Mutating a minibinder against an E2 ubiquitin-conjugating enzyme

The target was an E2 ubiquitin-conjugating enzyme from Cacopsylla melanoneura.

Target sequence: MITPQTSSLQEDTAWRHFRLHKEYNDIKLDPPDGIQAQPLDTERCHWMATIAGPVASPYEGGVFYLYIRIPFSYPMHPPKVKFITRIFHPNVSRHGDVGIDCIQHNWSLALTLNKVLISVQSLLTDPYCLVCMEPSVGELYVNNR

Starting binder sequence: MVEVRIGDEVLEFTEEQARRRDRELELAPEYIERGESARTPEMLELFRDVLAAIAEARRRAAQ

Folding the sequences together gives this model.
Amino acid sequence: MITPQTSSLQEDTAWRHFRLHKEYNDIKLDPPDGIQAQPLDTERCHWMATIAGPVASPYEGGVFYLYIRIPFSYPMHPPKVKFITRIFHPNVSRHGDVGIDCIQHNWSLALTLNKVLISVQSLLTDPYCLVCMEPSVGELYVNNR
Amino acid sequence: MVEVRIGDEVLEFTEEQARRRDRELELAPEYIERGESARTPEMLELFRDVLAAIAEARRRAAQ
């Protein structure tokens, strides 16, 4: 029979499990205004989130659904985040990909799903237009600031 | 009613709610991989329905 490859996987799974368990409880106890998030499955690999369109933004009055995929290696690697609700925003691709630093080039173990969602919410209020006022358009796609 | 485990929670769903949650879990990974072509009105409705089912189940569990 094939030898089980469970010892290393069990340690990774336990770390991931403890981290996501704590993050979910934190979101339940003190959700950021206008943000909801919860897992959809037993292993917390698939999350659904909603962001209310920020007041005084073009999105005010809307509710935006996001899907979050948690990699097996979380928190060593960032989650993948996509808008499911169609949104016209300069930092969101037509495929729903969100262009924010914390899940692209500046991920760290200190970041959480809660902080990622707050960053997305902030992007709706204050889009890359500040970056577009920079001299180089190329820097909009490479966050070296 | 059937029991659905979500993380460390056990929630009671109707059989229809459980089927919709299973369908959503089947579709959502394709959206990550295929993008716009997998974004369908069905997928959006399923996400909305499952979120409502989870909220309802938690409310019935009373905490």

All structures and outcomes here were predicted by computation, and none was measured in an experiment.

1. The first mutation, L44R, replaced a leucine in the binder's second helix that lay against target Y65 and I84. With L44R introduced, the predicted affinity for the target fell sharply. The design had no reliable bound pose, which suggested that the starting binder could not accommodate a long, positive side chain here. The starting design remained the incumbent, the best so far.

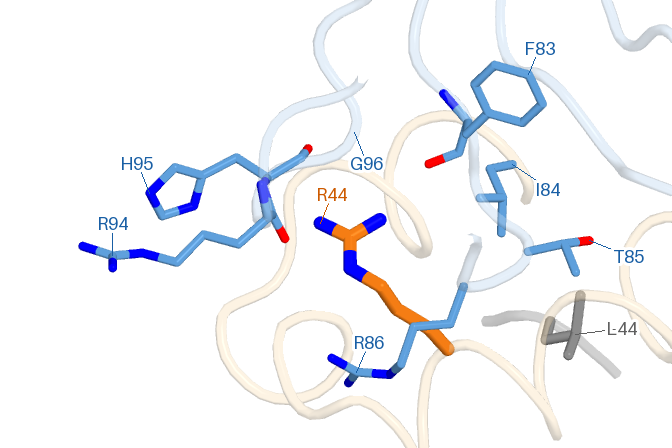
L44R overlaid on the earlier pose near target I84 and R86, with the old side chain gray, the new one orange and target residues blue. Only one of the repeated predictions is pictured each time, with dashes for its possible hydrogen bonds; only those that persist from model to model count as bonds in the text.

2. The next design combined E9F, R39Y and R48Y. In the binder, second-strand E9 grazed target Y24 and K28, loop residue R39 hydrogen-bonded to the backbone of target R94 near R86, and second-helix R48 rested on target Y65. Relative to the incumbent, the trio greatly weakened the predicted association. No dependable pose emerged, and the loss could not be assigned to any one aromatic replacement.

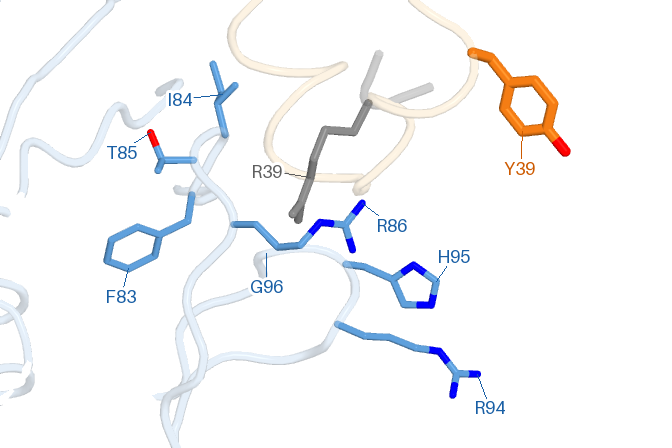
R39Y overlaid on the earlier pose, with target R86, R94 and H95.

3. L51N put a short amide in the second helix, where the leucine had touched target M48 and Y65. Were the binder to take on L51N, the expected result would be a large loss of binding. The complex could not be modelled with confidence, probably because polar asparagine was a poor partner for those largely nonpolar side chains.

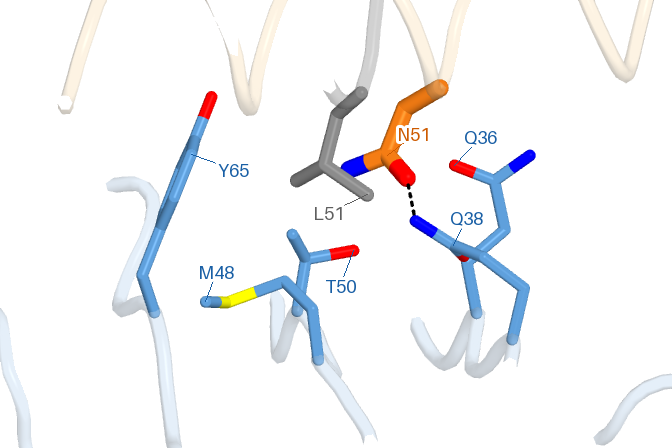
L51N beside target M48, T50 and Y65.

4. L51E exchanged the same leucine, against target M48 and Y65, for glutamate, which is longer than asparagine and charged. What L51E did to predicted binding was weaken it severely. Again the pose was uncertain, and the two results together suggested that this position needed a hydrophobic side chain.

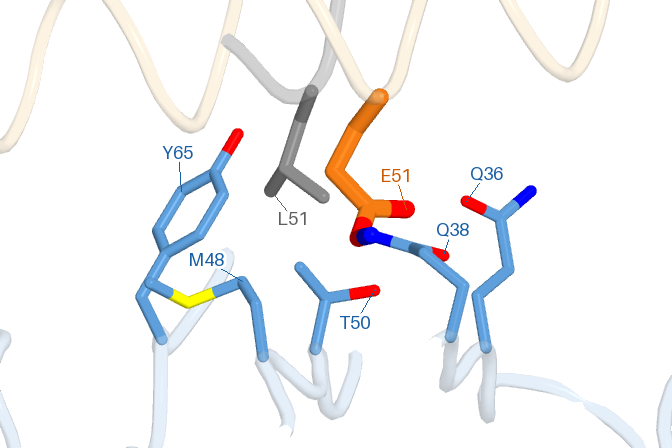
L51E beside target Q38, M48 and Y65.

5. Y31E removed a first-helix tyrosine that lay against target K82, F83 and I84 and hydrogen-bonded to the backbone of target F83 and H95. With Y31E, the modelled complex seemed far more loosely bound. No clear arrangement was found, perhaps because glutamate could not fill the space left by the ring.

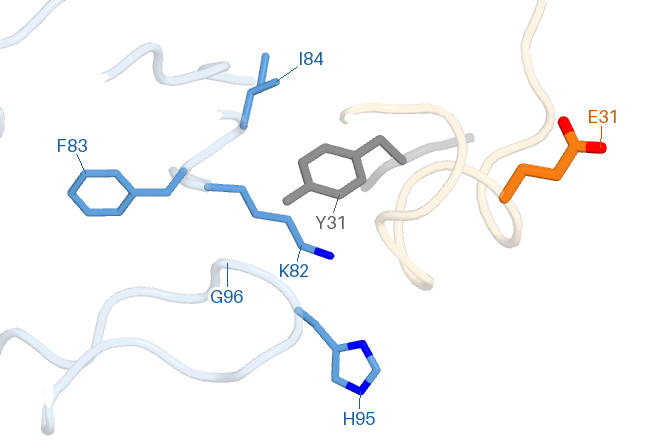
Y31E overlaid on the earlier pose, with target K82, F83, I84 and H95.

6. R39D reversed the charge of the binder's loop arginine, which had hydrogen-bonded to the backbone of target R94 and sat close to target R86. With R39D introduced, the predicted affinity rose. D39 formed a salt bridge with target R86 and a backbone-to-backbone hydrogen bond with target I84. Turning repulsion into attraction probably outweighed the contacts that binder Y31 lost. This design became the incumbent.

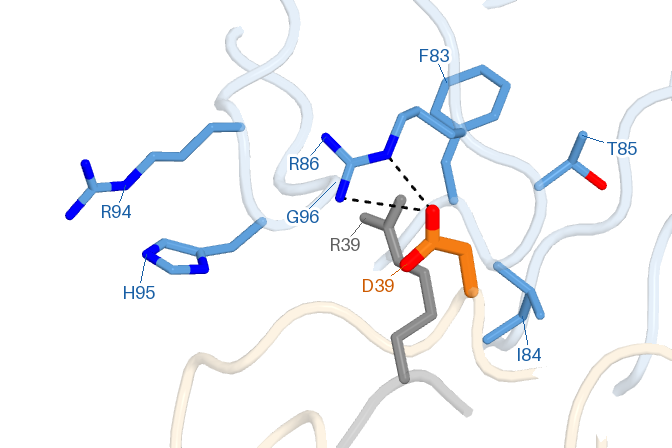
R39D among target I84, R86 and R94.

7. P29E replaced a first-helix proline that rested on target H46 and Y67. Relative to the incumbent, P29E greatly weakened the computed association. There was no trustworthy pose to show why glutamate was unfavorable in this setting.

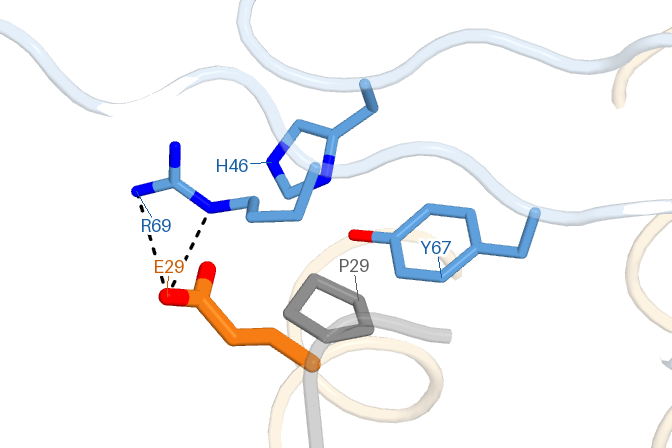
P29E facing target H46, Y67 and R69.

8. L44R was tried again, now alongside D39, with the leucine still touching target Y65 and I84. Were this binder to take on L44R, the predicted result would be a large improvement in binding. Binder R44 kept contact with target I84, while binder I6 gained contact with target D41 and binder D8 with target Y24. Only R39D separated this design from design 1, so removing a positive charge near target R86 may have made a new one acceptable. The incumbent now carried R39D and L44R.

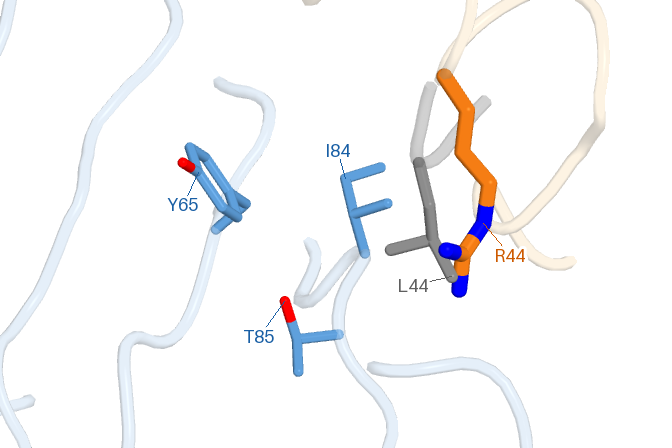
L44R beside target Y65, I84 and T85.

9. E33Q neutralized a first-helix glutamate that only brushed target K80. What E33Q did to modelled binding was weaken it substantially. Q33 made no lasting target contact, and binder D8 lost its hold on target Y24. Attraction to the lysine may have mattered even at a distance, although so light a contact hardly explained the size of the loss.

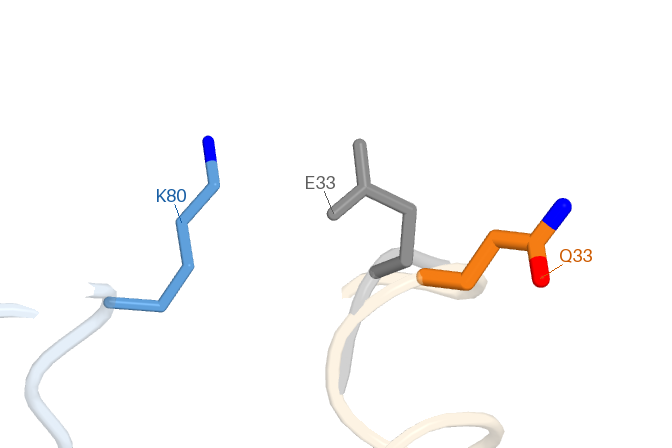
E33Q near target K80.

10. L51M placed methionine where the incumbent's leucine touched target M48. With L51M, the predicted complex seemed about as tightly bound as before. M51 reached both M48 and Y65 of the target and, unlike asparagine or glutamate, apparently preserved the hydrophobic packing. The mutation was not carried forward from this design.

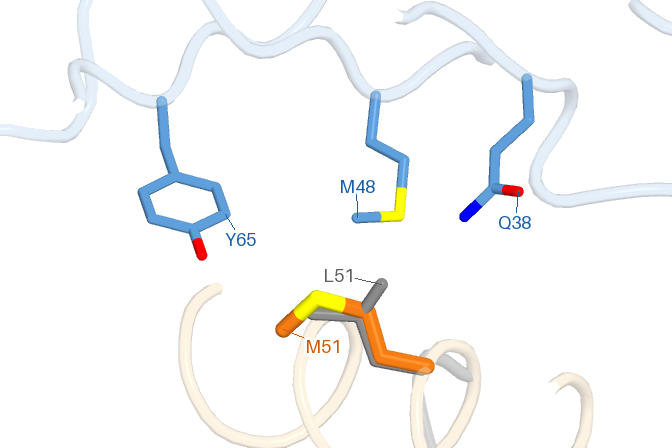
L51M beside target Q38, M48 and Y65.

11. E26R, P29E and L51M came together. First-helix E26 had no persistent target contact, P29 now lay against target H46 and R69, and L51 touched target M48. With the three introduced, the predicted affinity fell. E29 made a hydrogen bond to target H46 and a salt bridge with target R69, and M51 reached target Y65, but binder D8 parted from target Y24. Attractive new contacts evidently did not guarantee a gain, and no single mutation could be blamed.

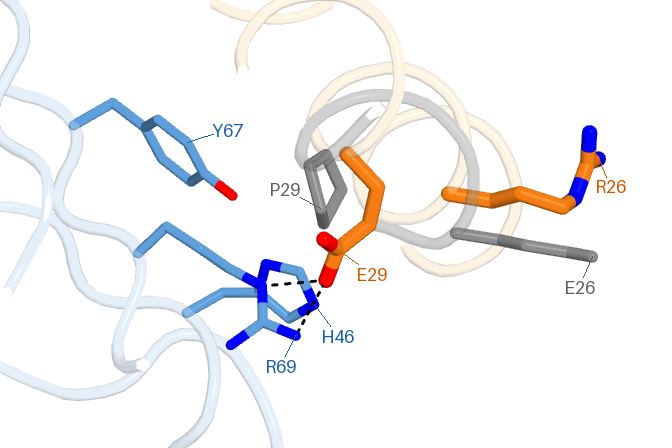
P29E and E26R, with target H46, Y67 and R69.

12. L25Y enlarged a first-helix leucine that nestled against target L40 and H46. Relative to the incumbent, L25Y severely weakened the predicted association. The binder could not be placed reliably, perhaps because the rigid ring did not fit the space that leucine had occupied.

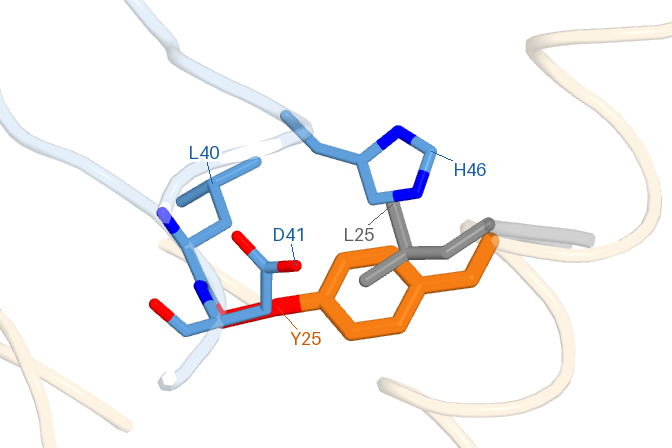
L25Y beside target L40, D41 and H46.

13. G35R added a long side chain to a loop glycine that skimmed target K82 and H95. Were the binder to take on G35R, the expected result would be a large loss of binding. R35 made a backbone hydrogen bond to target H95, but the binder shifted, separating its S37 from target H95 and its D8 from target Y24. The loop may have depended on glycine's small size or flexibility.

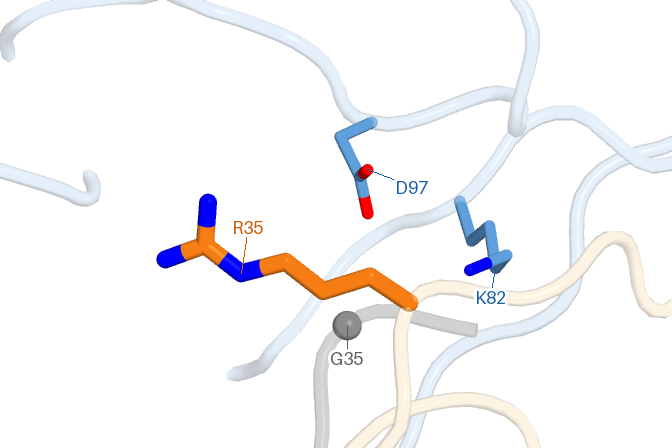
G35R near target K82 and D97.

14. L25A and A28Y in the first helix were combined with S37K in the loop. L25 had rested on target L40 and H46, A28 had grazed target Y67, and S37 had touched target H95. What the combination did to computed binding was weaken it greatly. No credible pose remained. Lost packing, crowding by tyrosine and added positive charge were all possible causes, but they could not be separated.

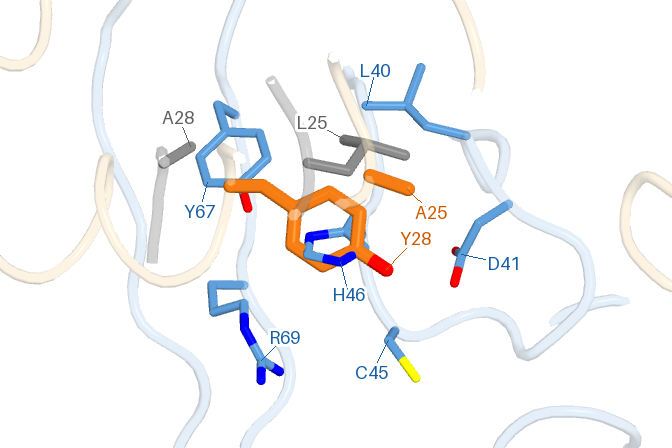
A28Y and L25A overlaid on the earlier pose, with target L40, H46 and Y67.

15. L25F replaced the leucine against target L40 and H46 with a ring lacking tyrosine's hydroxyl. With L25F, the modelled complex seemed much more loosely bound. Its pose was unresolved, as in design 12, which pointed to aromatic bulk or shape, more than the hydroxyl, as the difficulty.

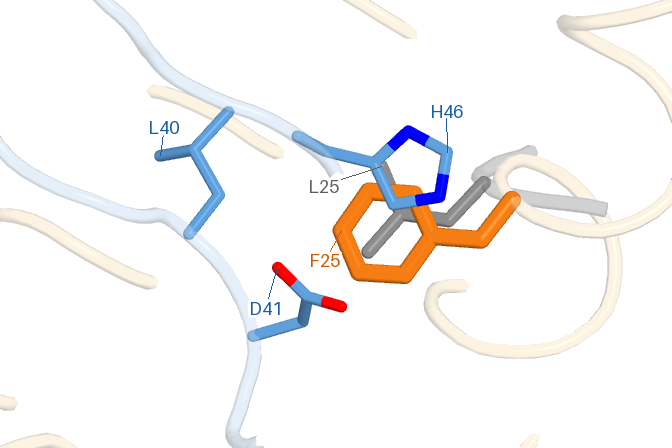
L25F beside target L40, D41 and H46.

16. G7A, P29I and R44K were made together. In the binder, loop residue G7 lightly touched target Y24 and P39, P29 met target H46 and R69, and R44 lay on target I84. With these mutations introduced, the predicted affinity fell steeply. Lacking a dependable pose, the design did not reveal which change was responsible.

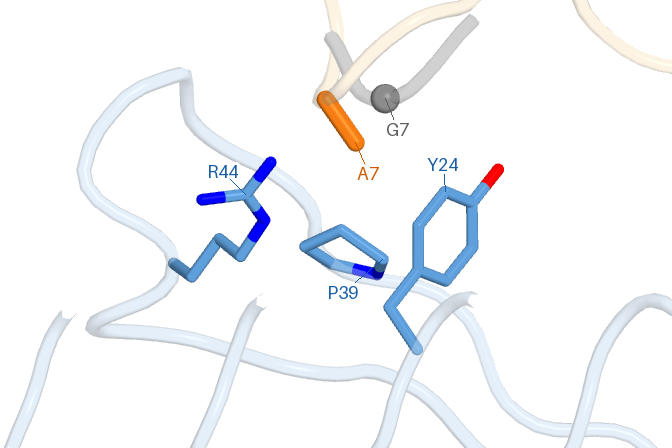
G7A near target Y24, P39 and R44.

17. E24F was combined with P29E and L51M. First-helix E24 had no stable target contact, P29 touched target H46 and R69, and L51 touched target M48. Relative to the incumbent, the three strengthened the predicted association. F24 settled against target L40, Y67 and I84. E29 hydrogen-bonded to target H46 and Y67 and formed a salt bridge with target R69, while M51 lay on target M48 and T50. Binder R5 and G7 also gained backbone hydrogen bonds to the target loop containing D41 and T42. The new ring plausibly helped by covering hydrophobic surface, but design 11 differed at both positions 24 and 26, so its contribution was not isolated. All three mutations entered the incumbent.

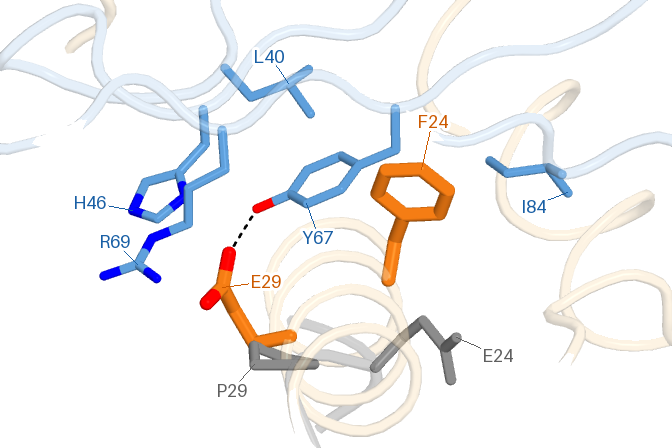
P29E and E24F, with the old binder overlaid on the new pose near target L40, H46, Y67, R69 and I84.

18. F24V was joined by the loop mutations A38M and D39Q. F24 had spanned target L40, Y67 and I84, A38 had touched target I84, and D39 had engaged target I84, T85 and R86. Were the binder to take on all three, the predicted result would be a loss of binding. V24 scarcely reached target L40, and binder E29 lost target Y67. M38 spread across target Y67, K82 and I84, and Q39 hydrogen-bonded to the backbone of target F83 and T85. These gains apparently did not offset removing the ring and the negative charge together.

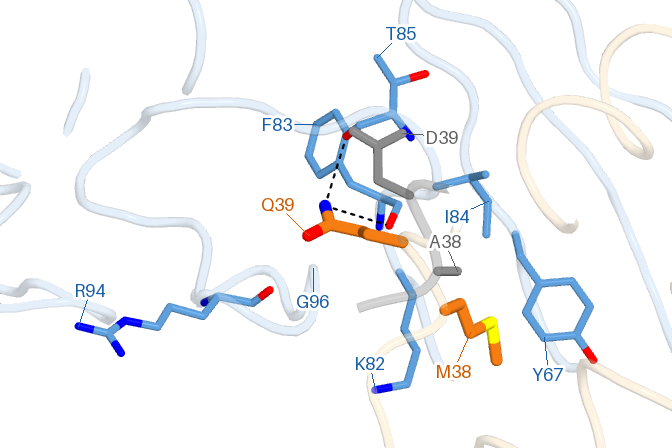
D39Q and A38M, with target Y67, K82, F83, I84 and T85.

19. F47L shrank a second-helix phenylalanine that covered target M48, T50, Y65 and I84. What F47L did to predicted binding was weaken it greatly. L47 retained only target Y65 and I84, while binder F24 lost target Y67 and binder E29 lost target H46. The broad ring probably both filled its own site and helped seat the neighboring helix.

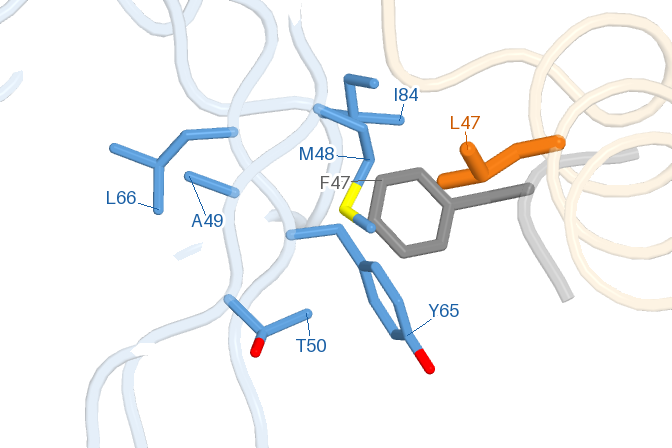
F47L among target M48, T50, Y65 and I84.

The best design overall was design 17, carrying E24F, P29E, R39D, L44R and L51M. It was predicted to bind far better than the starting design, and its interface was modelled with confidence.

Final binder sequence: MVEVRIGDEVLEFTEEQARRRDRFLELAEEYIERGESADTPEMRELFRDVMAAIAEARRRAAQ

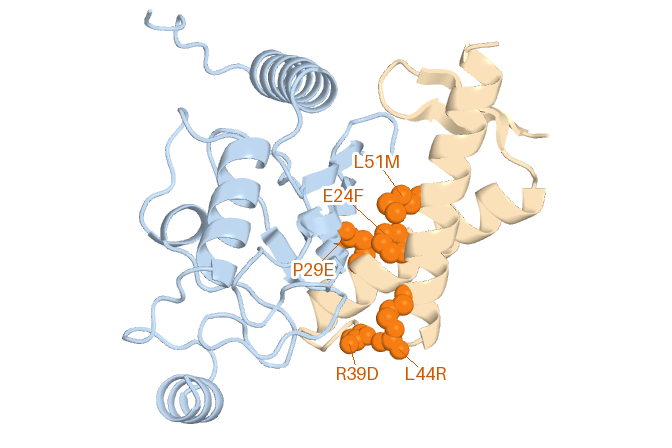
The final complex, with the target pale blue, the binder pale orange and side chains that differ from the start as orange spheres.

Against this target, the predictions favored a hydrophobic center laid over target L40, M48, Y65, Y67 and I84. On the binder, that meant a broad ring at 47, leucine at 25, and leucine or methionine at 51, with phenylalanine at 24 as part of the best combination. Around this center they favored acidic groups facing the target's basic residues: binder D39 near target R86, binder E33 near target K80 and, conditionally, binder E29 against target R69. Context mattered, since binder R44 helped only once D39 was present, and E29 appeared in an improved design only alongside F24 and M51.

The predictions disfavored aromatic residues at binder position 25, asparagine or glutamate at 51, leucine at 47 and arginine in place of G35. They also disfavored neutralizing E33 and, at least in the starting binder, trading the ring of Y31 for glutamate.